# Substitutions in a nanobody designed against holo-[acyl-carrier-protein] synthase

The target was bacterial holo-[acyl-carrier-protein] synthase.

Target sequence: MIEGIGIDIVEVERFKGAIERRGEGFLKRLFTDREILYARGKRRPEVHLAARFAAKVCVIKAFGSPLRFREVEILNEASGRPVVFAKALDKDFRISISITHDGGLAVAEALIERL

Starting nanobody, numbered sequentially along the chain: QVQLVESGGGSVQAGGSLRLSCAASGNVSIILTMGWFRQAPGKEREGVAALGTVLGDDYYADSVKGRFTVSLDNAKNTVYLQMNSLKPEDTALYYCAAARSSLPWALLKPENVDYWGQGTQVTVSA

The two are predicted to dock like this:
């Protein structure tokens, strides 16, 4: 049974500007160290972080109850496929996400199913 | 559900200032943008100012840029609209608005609003 659906769009330059303005401490409130490490290994880290922010927003919107951004961790399988880790949801729910980016935008969606 | 409660409206002479407040309550974690609309008599409701509740970026209608400032107190889930250099054409019913979208410029269109307040009157006399 579908619990919820979320979609979100983030402008990469808007996201980058907010992080620059607010600083490293704010970045670490949004992302785990693993997420930051993954993005910094990429050619355009700001794109990958903006995409993860959008995906986290989608999960929070789809669930509809309080979750902190760091409580939703977006990592990648060896294939490059994004996967979600959210301890508060892992027993009773299945979370699916999809992410794309182009033209200065990051787009994400999330589907949460009740098991 | 989310509830929005405005305060701070009133009457002021042209050139004056007012500060509007809007407190959000309920399931506020899903609110990613907050802002203000206004509706003057005989006109359509128009977006005034908006900001992202997480990223903190703000956007303004051209008619209020440089005069109005939107801000957020995350601890109180309260958005403010500081209105300076008020003009008679700023007279309107001002509505607090909130949306689940993370795109604050999208909140400048009423069709993108998920939650409305009841409105607070601002009257600016010549």
């Amino acid at each position: 049974m579908i619990e919820g659906i979320g979609i979100d769009i983030v402008e990469v330059e808007r996201f980058k500007g907010a992080i620059e303005r607010r600083g490293e401490g704010f970045l670490k409130r949004l992302f785990t160290d693993r997420e930051i490490l993954y993005a910094r290994g990429k050619r355009r880290p700001e794109v990958h972080l903006a995409a993860r922010f959008a995906a986290k927003v989608c999960v929070i919107k789809a669930f509809g109850s309080p979750l902190r951004f760091r409580e939703v961790e977006i990592l990648n399988e060896a294939s490059g496929r994004p996967v979600v880790f959210a301890k508060a949801l892992d027993k009773d729910f299945r979370i699916s996400i999809s992410i794309t980016h182009d033209g200065g935008l990051a787009v994400a969606e999330a589907l949460i199913e009740r098991l | 559900q989310v509830q929005l409660v405005e305060s701070g409206g009133g009457s002021v002479q042209a050139g004056g200032s007012l500060r509007l407040s809007c407190a959000a309550s309920g399931n506020v974690s899903i609110i990613l943008t907050m802002g203000w609309f206004r509706q003057a008599p005989g006109k359509e409701r128009e977006g005034v100012a908006a900001l992202g509740t997480v990223l903190g970026d703000d956007y303004y209608a051209d008619s209020v840029k440089g005069r109005f400032t939107v801000s957020l107190d995350n601890a109180k889930n309260t958005v403010y609209l500081q209105m300076n250099s008020l003009k008679p054409e700023d007279t309107a019913l001002y509505y607090c608005a909130a949306a689940r979208s993370s795109l604050p410029w999208a909140l400048l269109k009423p069709e993108n609003v998920d939650y409305w307040g009841q409105g607070t009157q601002v009257t600016v006399s010549a």

All structures and binding effects described here were computed predictions, and experiments might show something different.

1. The first design carried P104V in CDR3, replacing a proline that only grazed target R14. Predicted affinity rose, and this design became the parent sequence. The valine made no lasting target contact, but hydrogen bonds appeared between the binder's D58 backbone and target R14, and between binder W105 and target E11. The benefit was probably indirect, with removal of the rigid proline letting the loop settle differently.

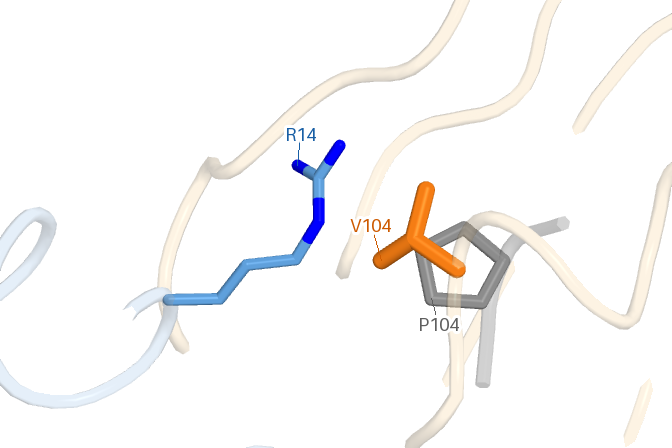
P104V beside target R14, with the old side chain in gray, the new one in orange and the target in blue. The close-ups each come from a single predicted structure, whose polar contacts are dashed; only those that persist from model to model count as bonds in the text.

2. S102N altered a CDR3 serine that hydrogen-bonded to target D8 through both backbone and side chain. Computed binding went down. The asparagine still hydrogen-bonded to D8 and lay against target D8 and F53, but the backbone bond was gone. Target R14 also exchanged its bond to binder D58 for a salt bridge with binder D57. The smaller serine may have let the backbone approach D8 more closely.

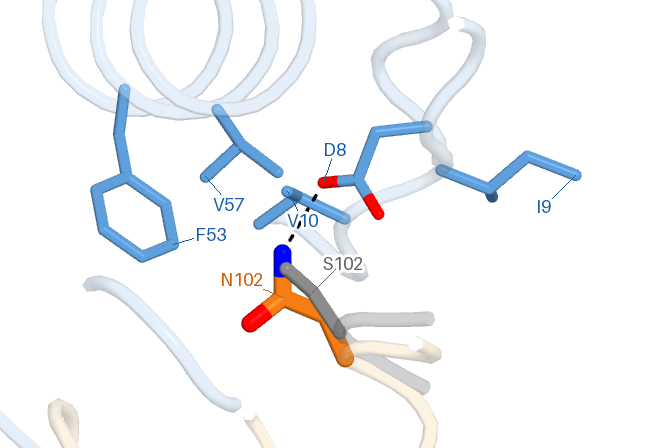
S102N among target D8, I9, V10, F53 and V57.

3. S101R+S102N combined the same asparagine with replacement of binder S101, which lightly touched target D8. The pair was predicted to impair binding. R101 found no stable partner, and N102 again lacked the backbone bond to D8, although it made one to target R14. Binder L55 and L103 lost contact with target F26 and I9, respectively. The arginine evidently failed to rescue S102N.

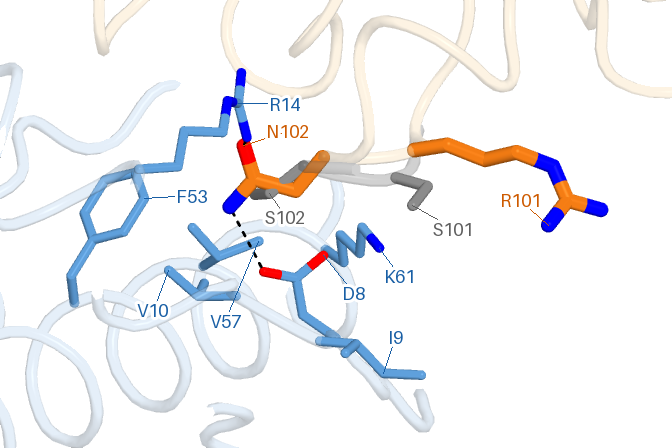
S101R+S102N with target D8, I9, V10, R14, F53, V57 and K61.

4. L103R put a positive charge in place of a CDR3 leucine that rested on target I9. Predicted affinity fell sharply. The arginine formed a salt bridge with target E11, while the I9 contact disappeared, along with the hydrogen bonds gained in the first design. The long side chain may have competed with binder W105 for E11, so that the new salt bridge cost more than it supplied.

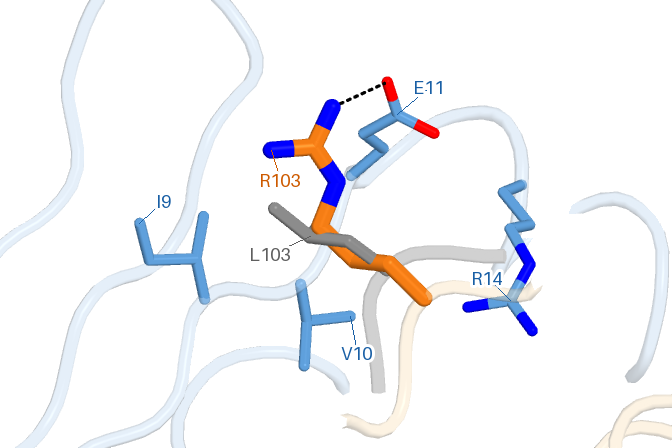
L103R near target I9, V10, E11 and R14.

5. S101G+W105R changed the CDR3 serine that brushed target D8 and the tryptophan that hydrogen-bonded to target E11. The modelled interface improved, and both substitutions entered the parent sequence. R105 lay against E11 in a salt bridge, G101 lightly touched target D8 and K61, and binder L103 shifted from target I9 to E11. Position 105 seemed better placed than 103 to pair a positive charge with E11, although the flexible glycine may also have contributed.

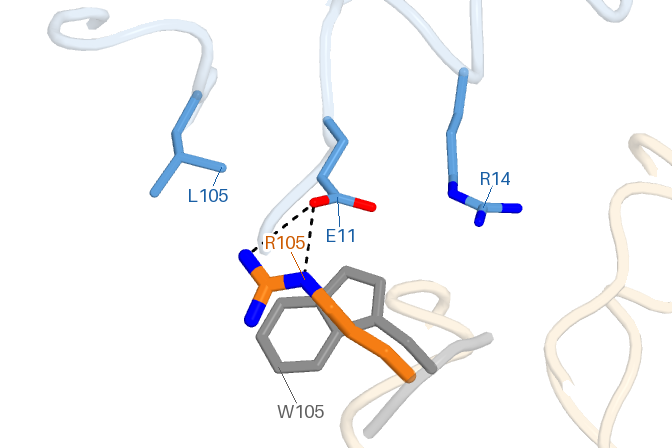
Binder substitution W105R with the target's E11, R14 and L105.

6. L32F+L103N replaced a CDR1 leucine touching target V57 and the CDR3 leucine now touching target E11. Computed binding went up markedly, making this the new parent sequence. F32 reached target I60 and F69 as well as V57, and N103 hydrogen-bonded to E11. Binder I30 gained contact with target K61, as did binder V104 with target R14. The ring plausibly covered the hydrophobic patch more fully, while an amide suited the carboxylate better than leucine had; neither substitution was tested alone.

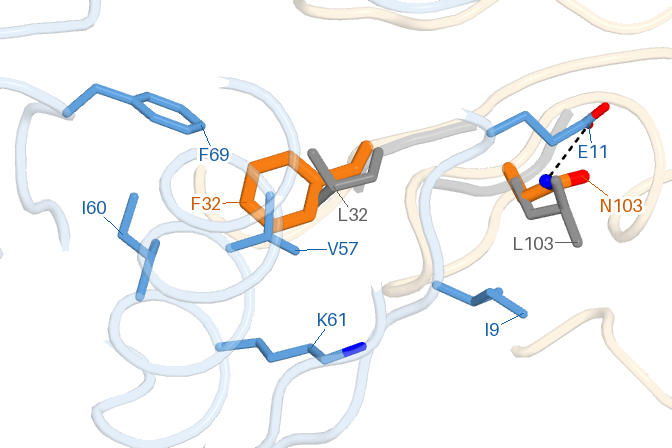
L32F+L103N with target I9, E11, V57, I60, K61 and F69.

7. L55K+G56E altered CDR2, where L55 nestled among target F15, A18, F26 and F53 and made backbone hydrogen bonds to target R21 and R22. The G56 backbone also bonded to R21. The combination was predicted to be harmful. E56 gained a salt bridge with R22, but K55 lost A18, F26 and the bond to R22. Placing a charge among hydrophobic residues probably outweighed the new ion pair.

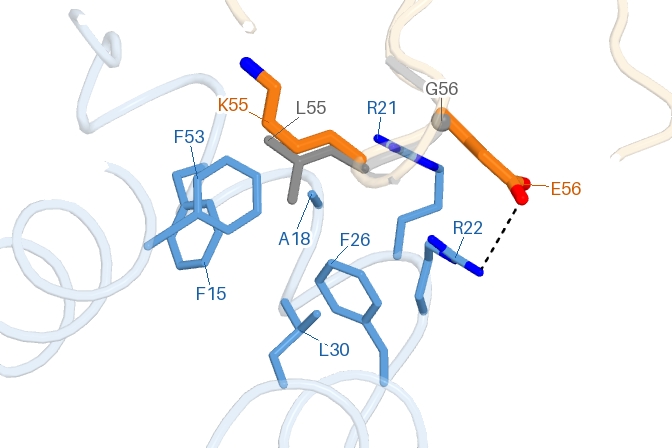
L55K+G56E with target F15, A18, R21, R22, F26, L30 and F53.

8. S29F enlarged a CDR1 serine that sat against target P66. Predicted affinity hardly moved, and the parent sequence was retained. The phenylalanine spread over target G64, S65 and P66, but binder N27 and I30 lost their contacts with G64. Gains and losses along this target loop appeared to cancel.

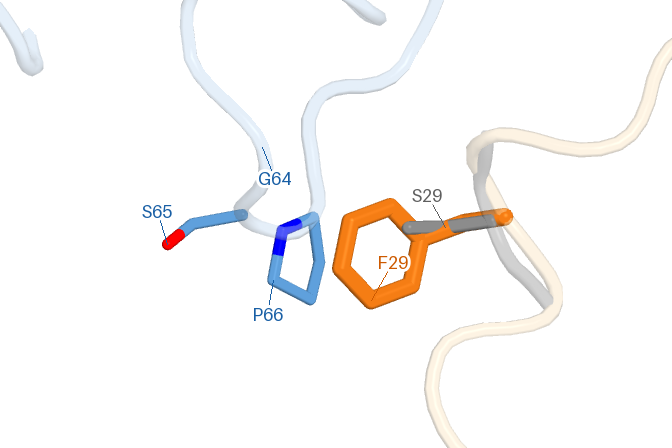
S29F beside target G64, S65 and P66.

9. L55P+D57Q replaced the CDR2 leucine in the target's phenylalanine cluster and the aspartate that formed a salt bridge with target R14. The modelled interface deteriorated severely. No reliable binding arrangement emerged, so new contacts could not be assigned. Proline may have distorted the loop while removing leucine's hydrophobic reach, but its effect could not be separated from the lost charge at position 57.

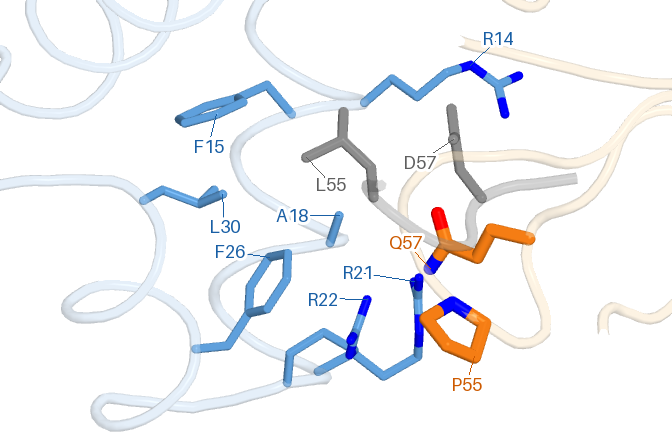
L55P+D57Q superimposed on the parent's pose, with target R14, F15, A18, R21, R22, F26 and L30.

10. G56L+D58T changed CDR2 residues whose backbones hydrogen-bonded to target R21 and R14, respectively. The pair was predicted to be harmless but offered no gain and was not kept. L56 traded the R21 bond for contact with target R22, and binder D57 lost its salt bridge. T58 preserved the bond to R14, as might be expected of an interaction made by the backbone.

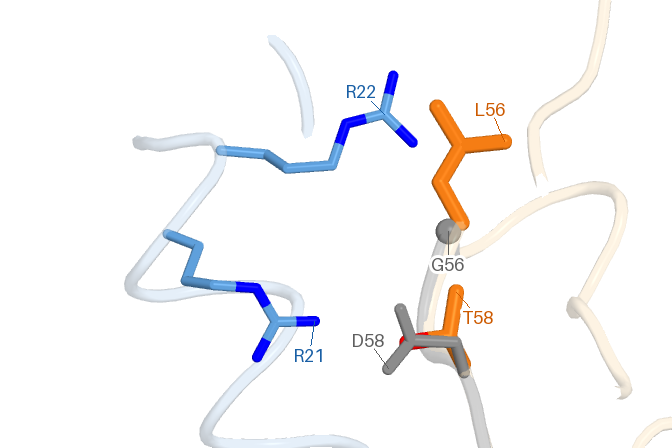
G56L+D58T with target R21 and R22.

11. L55V+V104D shortened the leucine in the aromatic cluster and placed an acid where CDR3 valine leaned on target R14. Predicted affinity fell. V55 no longer reached target F15 or bonded to target R21. D104 formed a salt bridge with R14 but lay close to the like-charged target E11, and binder D58 lost its bond to R14. Poorer hydrophobic filling, charge repulsion or both could have been responsible.

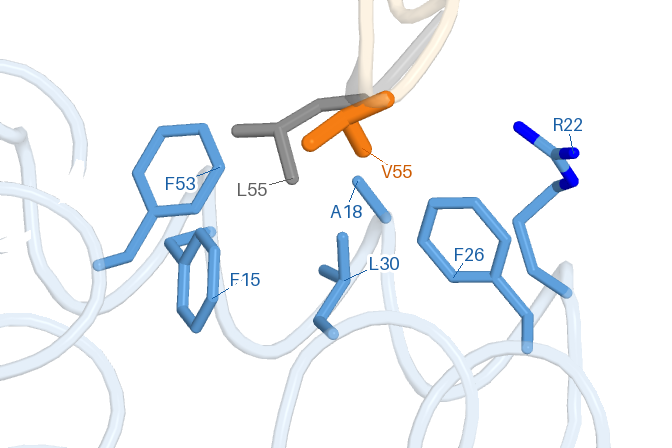
L55V among target F15, A18, R22, F26, L30 and F53.

12. S29G+F32M altered the CDR1 residues that contacted target P66 and the patch of target V57, I60 and F69. Computed binding stayed about level, and the parent sequence stood. M32 touched the same patch, while G29 only skimmed P66. Binder I30 moved from target K61 and G64 to I60, S65 and P66, and binder R100 lost a backbone bond to K61. Methionine seemed an adequate hydrophobic replacement here, perhaps helped by the shift of I30.

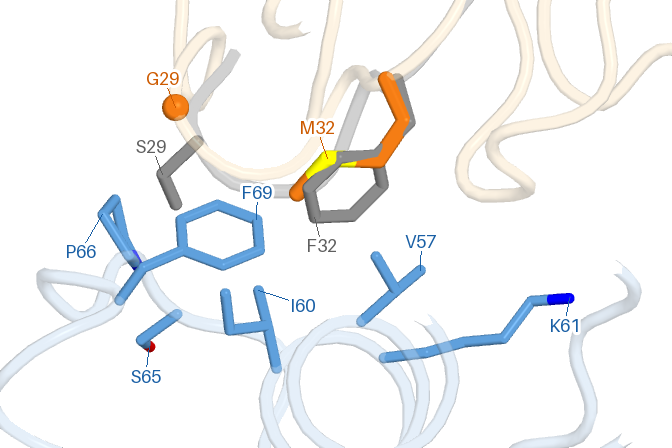
S29G+F32M with target V57, I60, K61, S65, P66 and F69.

13. L55R changed only the leucine lying among target F15, A18, F26 and F53. It was predicted to impair binding greatly. The arginine retained the other contacts but lost F26 and the backbone bond to target R21. These modest losses hardly explained so large an effect, which more likely reflected the cost of burying a charged group in a hydrophobic site.

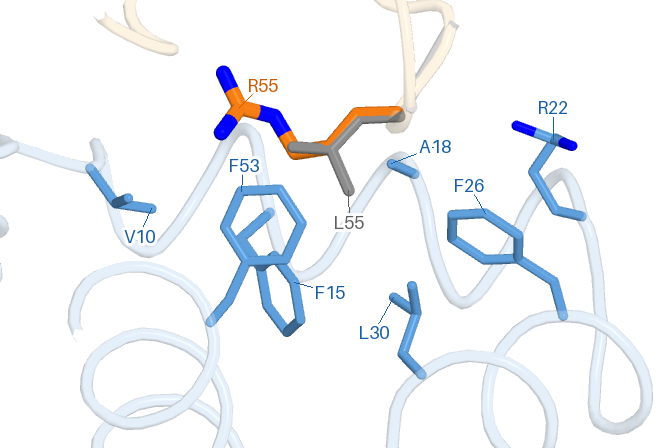
L55R among target V10, F15, A18, R22, F26, L30 and F53.

14. V54Y+G56Y introduced aromatic rings into CDR2. V54 had touched target F53 and F69 and made a backbone bond to target R22, while G56 bonded to target R21. The modelled interface deteriorated. Y54 kept the hydrophobic contacts and Y56 met target R22 and F26, but both backbone bonds vanished. Binder L55 also lost its hold on target A18 and R22, and binder D57 its salt bridge, suggesting that the added bulk displaced the loop.

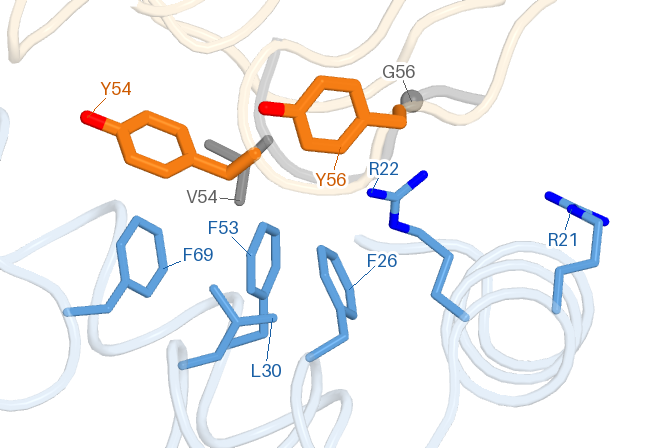
V54Y+G56Y with target R21, R22, F26, L30, F53 and F69.

15. S29N exchanged the serine beside target P66 for an amide. The substitution was predicted to be neutral and was not carried forward. N29 kept the P66 contact and added hydrogen bonds to the backbone of target G64 and S65. Such bonds may merely have replaced those the loop would otherwise make with water.

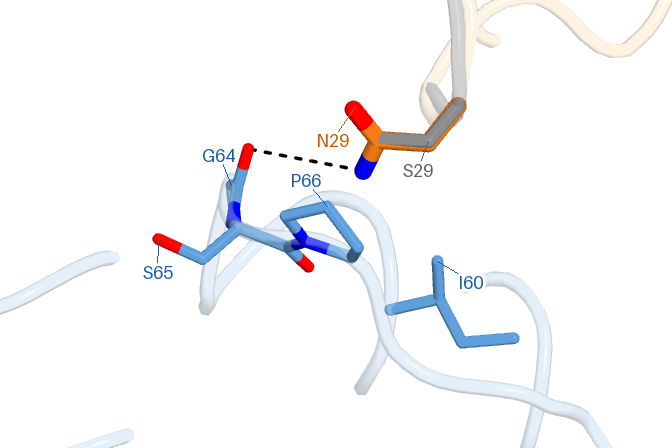
S29N near target I60, G64, S65 and P66.

16. F32M+R105Y replaced the phenylalanine on target V57, I60 and F69 and the arginine paired with target E11. Computed binding went down. M32 again held the patch, whereas Y105 lay against target R14 and hydrogen-bonded to it. Binder S29 lost target P66, and binder I30 and R100 lost contacts with target K61. Since F32M had been tolerated alongside S29G, the missing E11 salt bridge was the likelier cause.

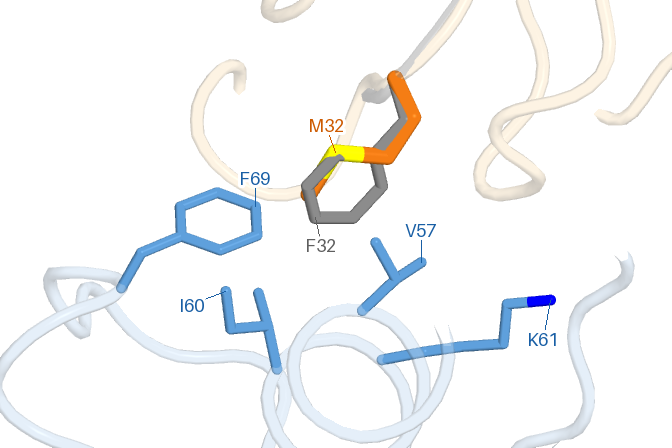
F32M with target V57, I60, K61 and F69.

17. G56E+V104E placed acids at the glycine bonded to target R21 and the valine resting on target R14. Together they were predicted to be harmful. E56 scarcely reached target R22, and E104 formed a salt bridge with R14 while binder D57 lost its own. Hydrogen bonds from binder V54 to target R22 and from binder N103 to target E11 also disappeared. The added charges seemed to displace existing interactions.

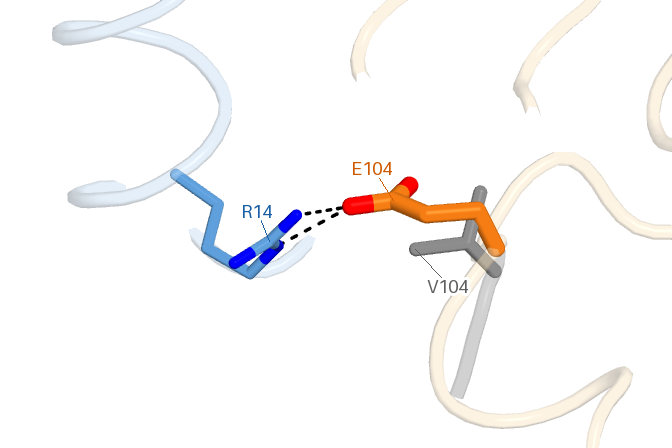
V104E beside target R14.

The best design was the sixth, which carried L32F+S101G+L103N+P104V+W105R. Its predicted binding was far better than that of the starting nanobody, and its interface was modelled with confidence.

Final sequence: QVQLVESGGGSVQAGGSLRLSCAASGNVSIIFTMGWFRQAPGKEREGVAALGTVLGDDYYADSVKGRFTVSLDNAKNTVYLQMNSLKPEDTALYYCAAARGSNVRALLKPENVDYWGQGTQVTVSA

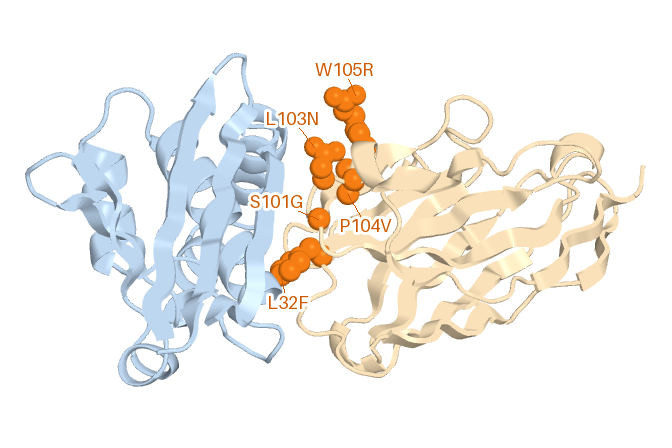
The final complex, with the target in pale blue, the binder in pale orange and side chains that differ from the start as orange spheres.

Overall, the predictions favored hydrophobic side chains against the target's helices. Binder position 55 was best served by leucine among target F15, A18, F26 and F53; every design with a charged residue, valine or proline there fared worse, although only arginine was tested alone. Position 32 suited a large nonpolar residue, phenylalanine or possibly methionine, against target V57, I60 and F69. Binder V54 and G56 supported backbone bonds to target R22 and R21, whereas position 29 accepted varied side chains without predicted gain.

On the polar side of the site, the predictions favored a small serine at binder position 102 for target D8, and a neutral amide at 103 with arginine at 105 for target E11. Binder D57, the D58 backbone and V104 surrounded target R14, and binder R100 held target K61. The predictions disfavored asparagine at 102, arginine at 103, paired tyrosines at 54 and 56, and designs with an acid at 104. A new salt bridge was generally not enough to raise predicted affinity when it came at the expense of established hydrophobic contacts or hydrogen bonds.